# Nanobody mutants against a RelE/ParE family toxin

The target is a type II toxin-antitoxin system RelE/ParE family toxin.

Target sequence: MEFYSVLLKPSVEKDFRGLPKAILSRVFSAIENLGEEPFPSKAAKLEGMDRTFRIRIGDYRIIYEVEKTKKVITILYVRHRREVYRRF

Starting nanobody, numbered sequentially rather than by an antibody scheme: QVQLQESGGGLVAAGGSLRLSCAASGNTRLITTMGWYRQAPGKERELVASILPSGRANYADSVKGRFTISRDNAKNTVYLAMASLKPEDTAVYYCAALEATGSFGFLPPDDGYAYWGQGTQVTVSS

The predicted pose of the binder on its target:
Amino acid sequence: MEFYSVLLKPSVEKDFRGLPKAILSRVFSAIENLGEEPFPSKAAKLEGMDRTFRIRIGDYRIIYEVEKTKKVITILYVRHRREVYRRF
Amino acid sequence: QVQLQESGGGLVAAGGSLRLSCAASGNTRLITTMGWYRQAPGKERELVASILPSGRANYADSVKGRFTISRDNAKNTVYLAMASLKPEDTAVYYCAALEATGSFGFLPPDDGYAYWGQGTQVTVSS
């Protein structure tokens, strides 16, 4: 069983800076865990999106892609639940 | 805009112990992985130990069982407790830190590090 590399889209830094401190800590823990477990039970696949998943952290959502062949996870967004719905 | 300040290096007899500290200051909100590298004369810099925000640690094989990395997230400080020191451990020890930009995980090879300390000398005499 191999670990996945976790990459962050450039815009995610701005997303992190906008998070409450307690949420940021939980987001970091969830992202850390994705390297070991890319499909945790609380993750849901997004409809109409290829290889794109969602994890809920309070009122926020981590949106990420998984590339199984290369064993890479890319964090796309960390946004409030209302912003995720408006984009998808 | 993050500064790393190392302390705790020095001269110690073989079999002895030292504890290194590295405090991060400045805009530390996005600091994630912290850790230690070392470079002996004539050798390449090598990873010694790294620690994730969760406290999960990774060690070089040469130091497993003798060195312990820990961190205090409230103080943005990482520690390296070194025990059973050998002359081969003689090196300049560097603190390093990553930010949550580009990637997330244990400290990679030199590529992509955000911040480095100035280094602290550890000398182990026989």
């Amino acid at each position: 069983m191999e670990f996945y590399s976790v990459l962050l889209k450039p815009s995610v830094e701005k997303d992190f800076r906008g998070l409450p401190k307690a949420i940021l800590s939980r987001v970091f823990s969830a992202i850390e865990n994705l390297g070991e477990e890319p499909f945790p039970s609380k993750a849901a696949k997004l409809e109409g999106m290829d290889r794109t998943f969602r994890i809920r952290i309070g009122d926020y959502r981590i949106i990420y892609e998984v590339e199984k062949t290369k064993k890479v996870i890319t964090i796309l967004y960390v946004r409030h639940r209302r912003e995720v719905y408006r984009r998808f | 805009q993050v500064q790393l300040q190392e302390s705790g290096g020095g001269l110690v007899a073989a079999g002895g112990s030292l504890r290194l500290s590295c405090a991060a200051s400045g805009n530390t909100r996005l600091i994630t992985t912290m850790g230690w590298y070392r470079q002996a004369p004539g050798k390449e810099r090598e990873l010694v130990a790294s620690i994730l925000p969760s406290g999960r640690a990774n060690y070089a094989d040469s130091v497993k069982g003798r060195f312990t990395i820990s961190r205090d997230n409230a103080k943005n400080t990482v520690y390296l407790a070194m025990a059973s020191l050998k002359p081969e451990d003689t090196a300049v020890y560097y603190c390093a830190a990553l930010e949550a930009t580009g990637s997330f995980g244990f400290l990679p090879p030199d590529d992509g590090y955000a911040y480095w300390g100035q280094g602290t000398q550890v000398t182990v005499s026989s």

All structures and binding effects described here are computed, and none has been checked by experiment.

## Proline in place of Leu107, lysine in place of Pro108

Neither of these binder residues, both in CDR3, touches the target consistently. Together, the swaps increase predicted affinity, and the mutant becomes the running best. Pro107 stays clear of the target and Lys108 only grazes target Ser5, so the contacts do not explain the gain.

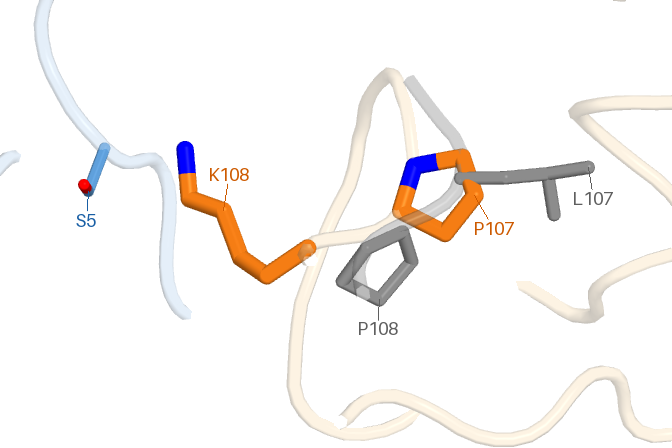
Proline in place of Leu107 and lysine in place of Pro108 near target Ser5, with old side chains gray, new ones orange and target residues blue. Dashes in these pictures mark polar contacts in a single prediction; some don't hold up in repeat predictions, and the text doesn't count them.

## Tryptophan in place of Ala100

Ala100 in CDR3 rests against target Phe16 and Phe28. Tryptophan is predicted to be severely damaging and is dropped. The mutant cannot be placed reliably on the target, probably because a space that suits a methyl group cannot hold an indole ring.

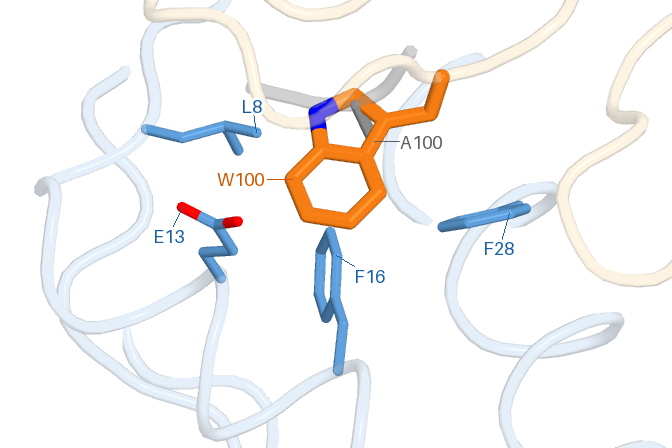
Tryptophan in place of Ala100, with target Leu8, Glu13, Phe16 and Phe28.

## Arginine in place of Leu52, glutamate in place of Ser54

In CDR2, Leu52 lies against target Glu32, to which Ser54 hydrogen-bonds through both backbone and side chain. Predicted binding is greatly reduced, and the pair is discarded. No dependable binding mode emerges. Charge repulsion between the new glutamate and Glu32 is plausible, but this mutant cannot separate the two swaps.

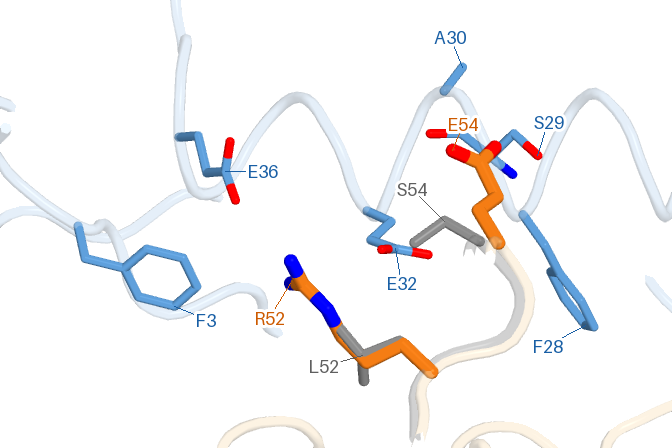
Arginine in place of Leu52 and glutamate in place of Ser54, laid onto the earlier pose, with target residues including Ser29, Glu32 and Glu36.

## Isoleucine in place of Arg56

Arg56 in CDR2 forms a salt bridge with target Glu36 and also touches target Phe3. The modelled interaction gets weaker, so arginine stays. Ile56 only brushes Glu32, the binder shifts, and its Arg29 no longer leans on target Arg17. Losing the charge pair likely loosens this acidic end of the site.

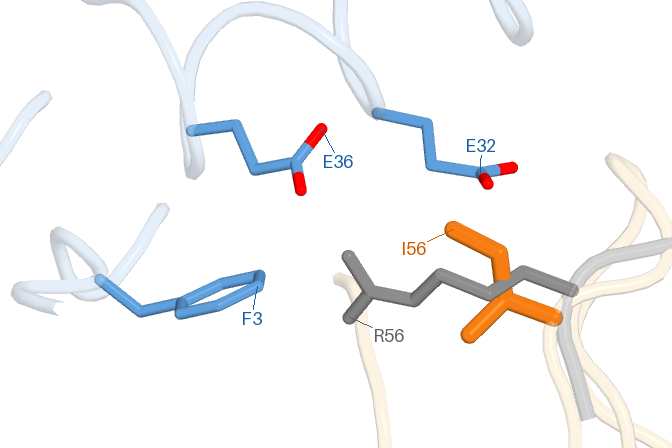
Isoleucine in place of Arg56, with target Phe3, Glu32 and Glu36.

## Glutamate in place of Ser54

Here Ser54, the hydrogen-bonding partner of target Glu32, is changed alone. The mutant underperforms badly in silico and is set aside. Its placement is uncertain, and this swap by itself is enough to account for the earlier double mutant's result. A longer, negative side chain presumably repels the carboxylate that the serine hydroxyl engaged.

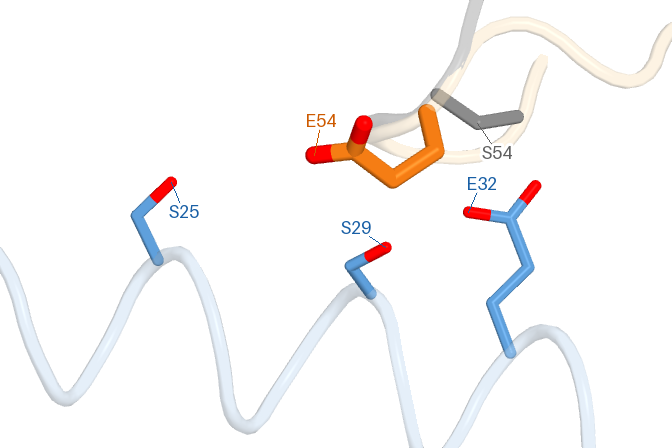
Glutamate in place of Ser54, with target Ser25, Ser29 and Glu32.

## Glutamate in place of Leu30

Leu30 in CDR1 nestles against target Glu13, Phe16 and Arg17. Predicted affinity decreases sharply, and leucine is retained. Modelling yields no trustworthy complex. Although Arg17 offers an opposite charge, the likely need here is nonpolar bulk against Phe16, and Glu13 may also repel an acid.

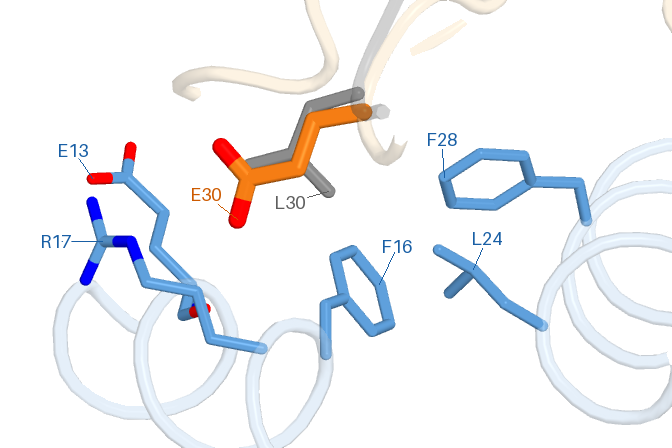
Glutamate in place of Leu30, with target residues including Glu13, Phe16 and Arg17.

## Asparagine in place of Thr32

Thr32 in CDR1 sits against target Phe28. Predicted binding is reduced, leaving the running best as it was. Asn32 makes no lasting target contact, suggesting that threonine's methyl-bearing branch suits the aromatic ring better than a polar amide does.

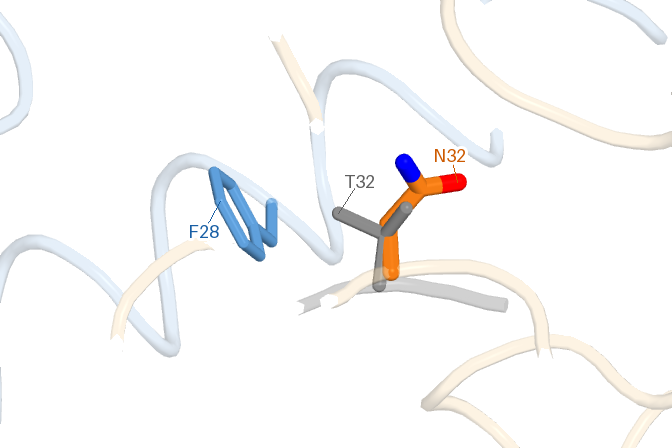
Asparagine in place of Thr32, with target Phe28.

## Phenylalanine in place of Thr101

Thr101 in CDR3 touches target Glu13. The modelled interaction gets much weaker, and the swap is not kept. With no reliable arrangement to inspect, the cause is uncertain, but a large ring may suit this spot beside an acid less well than a small polar group.

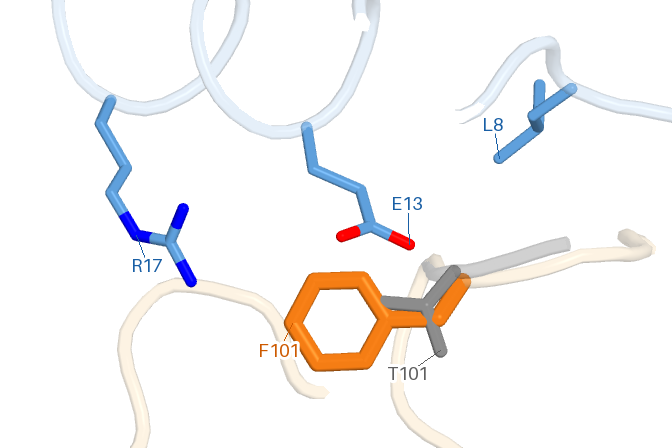
Phenylalanine in place of Thr101, with target Leu8, Glu13 and Arg17.

## Alanine in place of Leu30

This swap shortens the binder side chain that meets target Glu13, Phe16 and Arg17. Alanine is predicted to be highly damaging, so Leu30 remains. The binder's position again becomes uncertain. Since alanine adds no charge, the two mutants at this position together point to the loss of leucine's hydrophobic bulk.

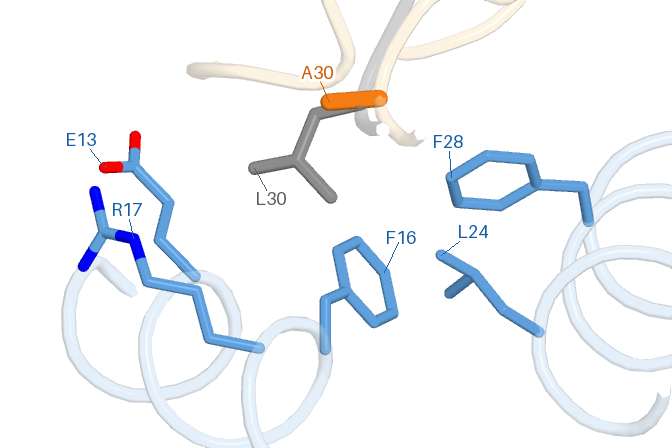
Alanine in place of Leu30, with target residues including Glu13, Phe16 and Arg17.

## Tyrosine in place of Pro53

Pro53 in CDR2 makes only glancing contact with target Glu32. Predicted binding is improved, and this mutant takes over as the running best. Tyr53 lies against target Ser25 and Phe28, hydrogen-bonds to Ser25, and bonds to Glu32 through its backbone. Binder Phe104 also gains contact with target Leu8 and Phe16. The polar ring likely covers unused helix surface, while removing proline frees a backbone NH to act as a donor.

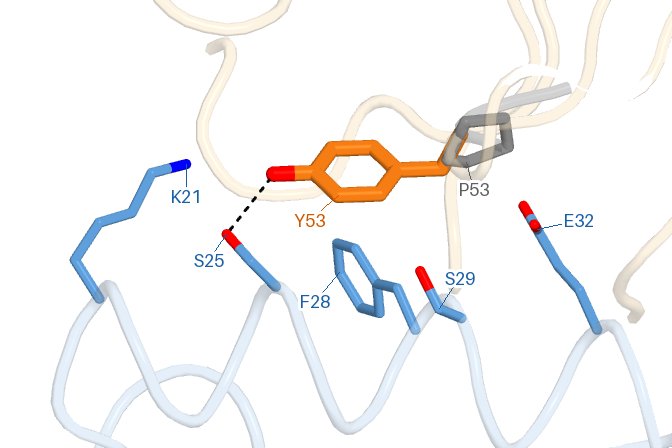
Tyrosine in place of Pro53, with target residues including Ser25, Phe28 and Glu32.

## Serine in place of Ile31

Ile31 in CDR1 just reaches target Phe28. Predicted affinity decreases, and isoleucine stays. Ser31 has no persistent target contact. So small a lost contact hardly explains the result, and isoleucine may instead help support the loop's shape.

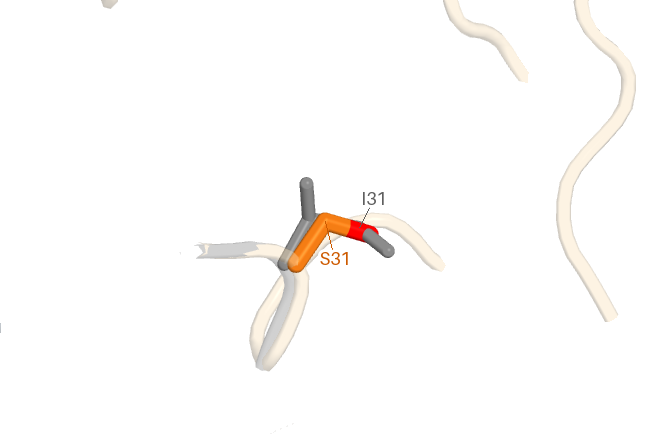
Serine in place of Ile31, with no target residue close enough to be drawn.

## Isoleucine in place of Phe104

Phe104 in CDR3 sits among target Val6, Leu8, Phe16, Phe28, Ile31 and Glu32, and forms a backbone-to-backbone hydrogen bond with Val6. The mutant outperforms the running best in silico and replaces it. Ile104 keeps that bond and all the packing except against Val6. The contacts offer no clear reason for the gain, though a compact, branched side chain may fit this largely hydrophobic pocket more easily and favor a strand-like backbone.

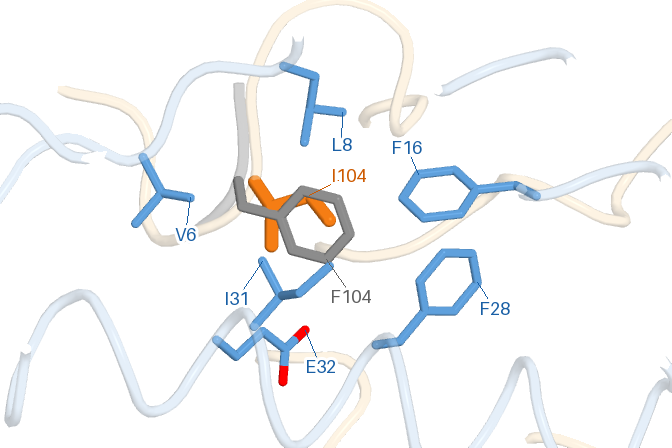
Isoleucine in place of Phe104, with target Val6, Leu8, Phe16, Phe28, Ile31 and Glu32.

## Lysine in place of Ile104

Binder Ile104 occupies that pocket while its backbone pairs with target Val6. Predicted affinity decreases steeply, so isoleucine is kept. Lys104 loses steady contact with the target, and binder Gly102 loses its backbone bond to target Leu8. Binder Phe106 now meets target Val6, Phe28 and Ile31. The loop apparently rearranges to avoid burying a charge.

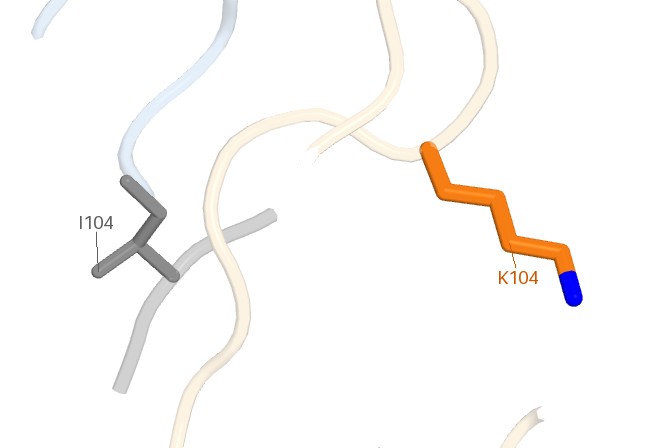
Lysine in place of Ile104, with the old binder laid onto the new pose and no target residue close enough to be drawn.

## Phenylalanine in place of Arg29

Arg29 in CDR1 hydrogen-bonds to the backbone of target Phe16, Arg17 and Leu19, and lies along Arg17 and Leu24. Predicted binding is essentially unchanged, and the running best keeps arginine. Phe29 gives up the hydrogen bonds but touches Phe16, Arg17 and Leu24. Binder Ile104 trades target Leu8 and Phe16 for Val6, and binder Thr101 leaves Glu13. New nonpolar contact may roughly offset what is lost.

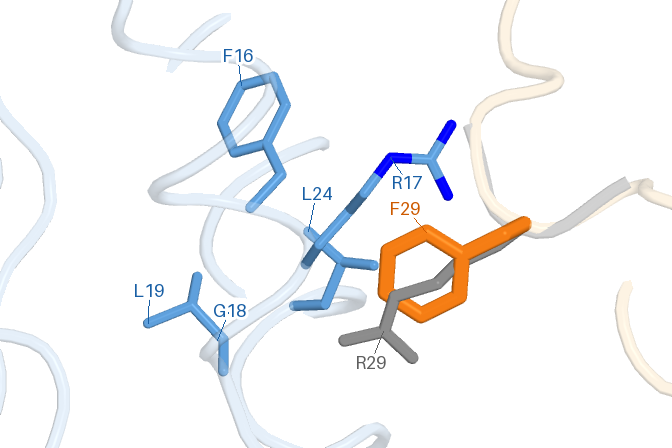
Phenylalanine in place of Arg29, with target Phe16, Arg17, Gly18, Leu19 and Leu24.

## Aspartate in place of Leu52, tyrosine in place of Thr101

Binder Leu52 and Thr101 touch target Glu32 and Glu13, respectively. The modelled interaction gets far weaker, and neither swap is carried forward. Both contacts persist, but Asp52 puts a negative charge beside Glu32. Binder Ser54 and Ile104 lose contact with target Ser29 and Phe16, respectively, while binder Arg56 gains a hydrogen bond to target Asn33 and binder Ser103 reaches target Leu7. Repulsion and the ring's bulk could both contribute, and their effects cannot be separated.

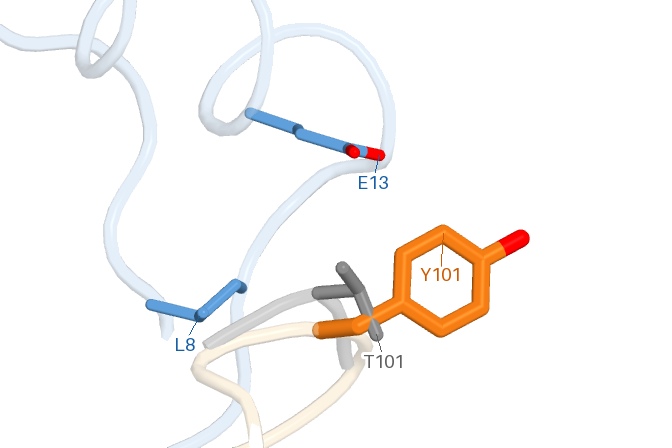
Tyrosine in place of Thr101, with target Leu8 and Glu13.

## Histidine in place of Tyr53

Binder Tyr53 covers target Ser25 and Phe28, hydrogen-bonding to Ser25 and, through its backbone, to Glu32. Histidine is predicted to be tolerated, with no clear gain, so tyrosine stays. His53 reproduces all these contacts, suggesting that either polar ring can serve.

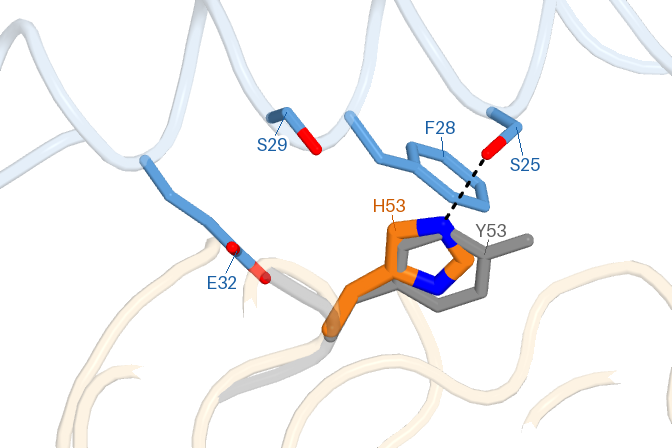
Histidine in place of Tyr53, with target Ser25, Phe28, Ser29 and Glu32.

## The overall best design

The best design carries tyrosine in place of Pro53, isoleucine in place of Phe104, proline in place of Leu107 and lysine in place of Pro108. Its predicted binding is greatly improved over the start, and its interface is modelled with confidence.

Final sequence: QVQLQESGGGLVAAGGSLRLSCAASGNTRLITTMGWYRQAPGKERELVASILYSGRANYADSVKGRFTISRDNAKNTVYLAMASLKPEDTAVYYCAALEATGSIGFPKPDDGYAYWGQGTQVTVSS

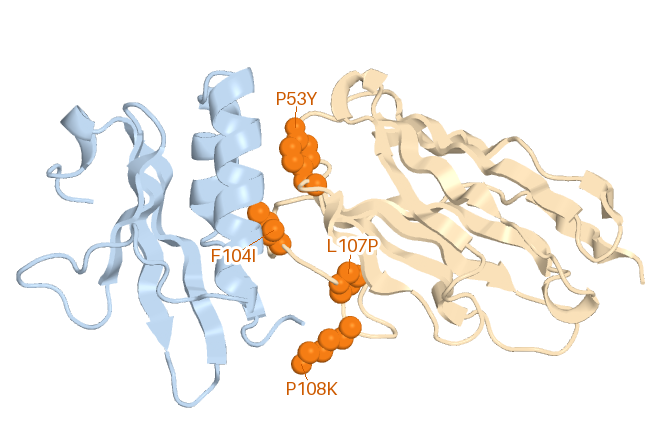
The whole final complex, with the target pale blue, the binder pale orange and side chains that differ from the start as orange spheres.

## What the target wants from a binder

The predictions favor nonpolar coverage of the target surface around Phe16 and Phe28. On the binder, this means isoleucine over phenylalanine at 104, leucine at 30, a small alanine at 100, and threonine at 32, with Ile31 retained nearby. The backbones of binder residues 102 and 104 pair with the target strand at Leu8 and Val6.

Along the target helix, the models favor a polar ring at binder position 53 for Ser25 and Phe28, serine at 54 for Glu32, and arginine at 56 for Glu36. Binder position 29 accepts arginine or phenylalanine. Pro107 and Lys108 are favored as a pair, for unclear reasons.

The predictions argue against an acid near target Glu32, a charge at binder position 30 or 104, trimming Leu30, and large rings at 100 or 101.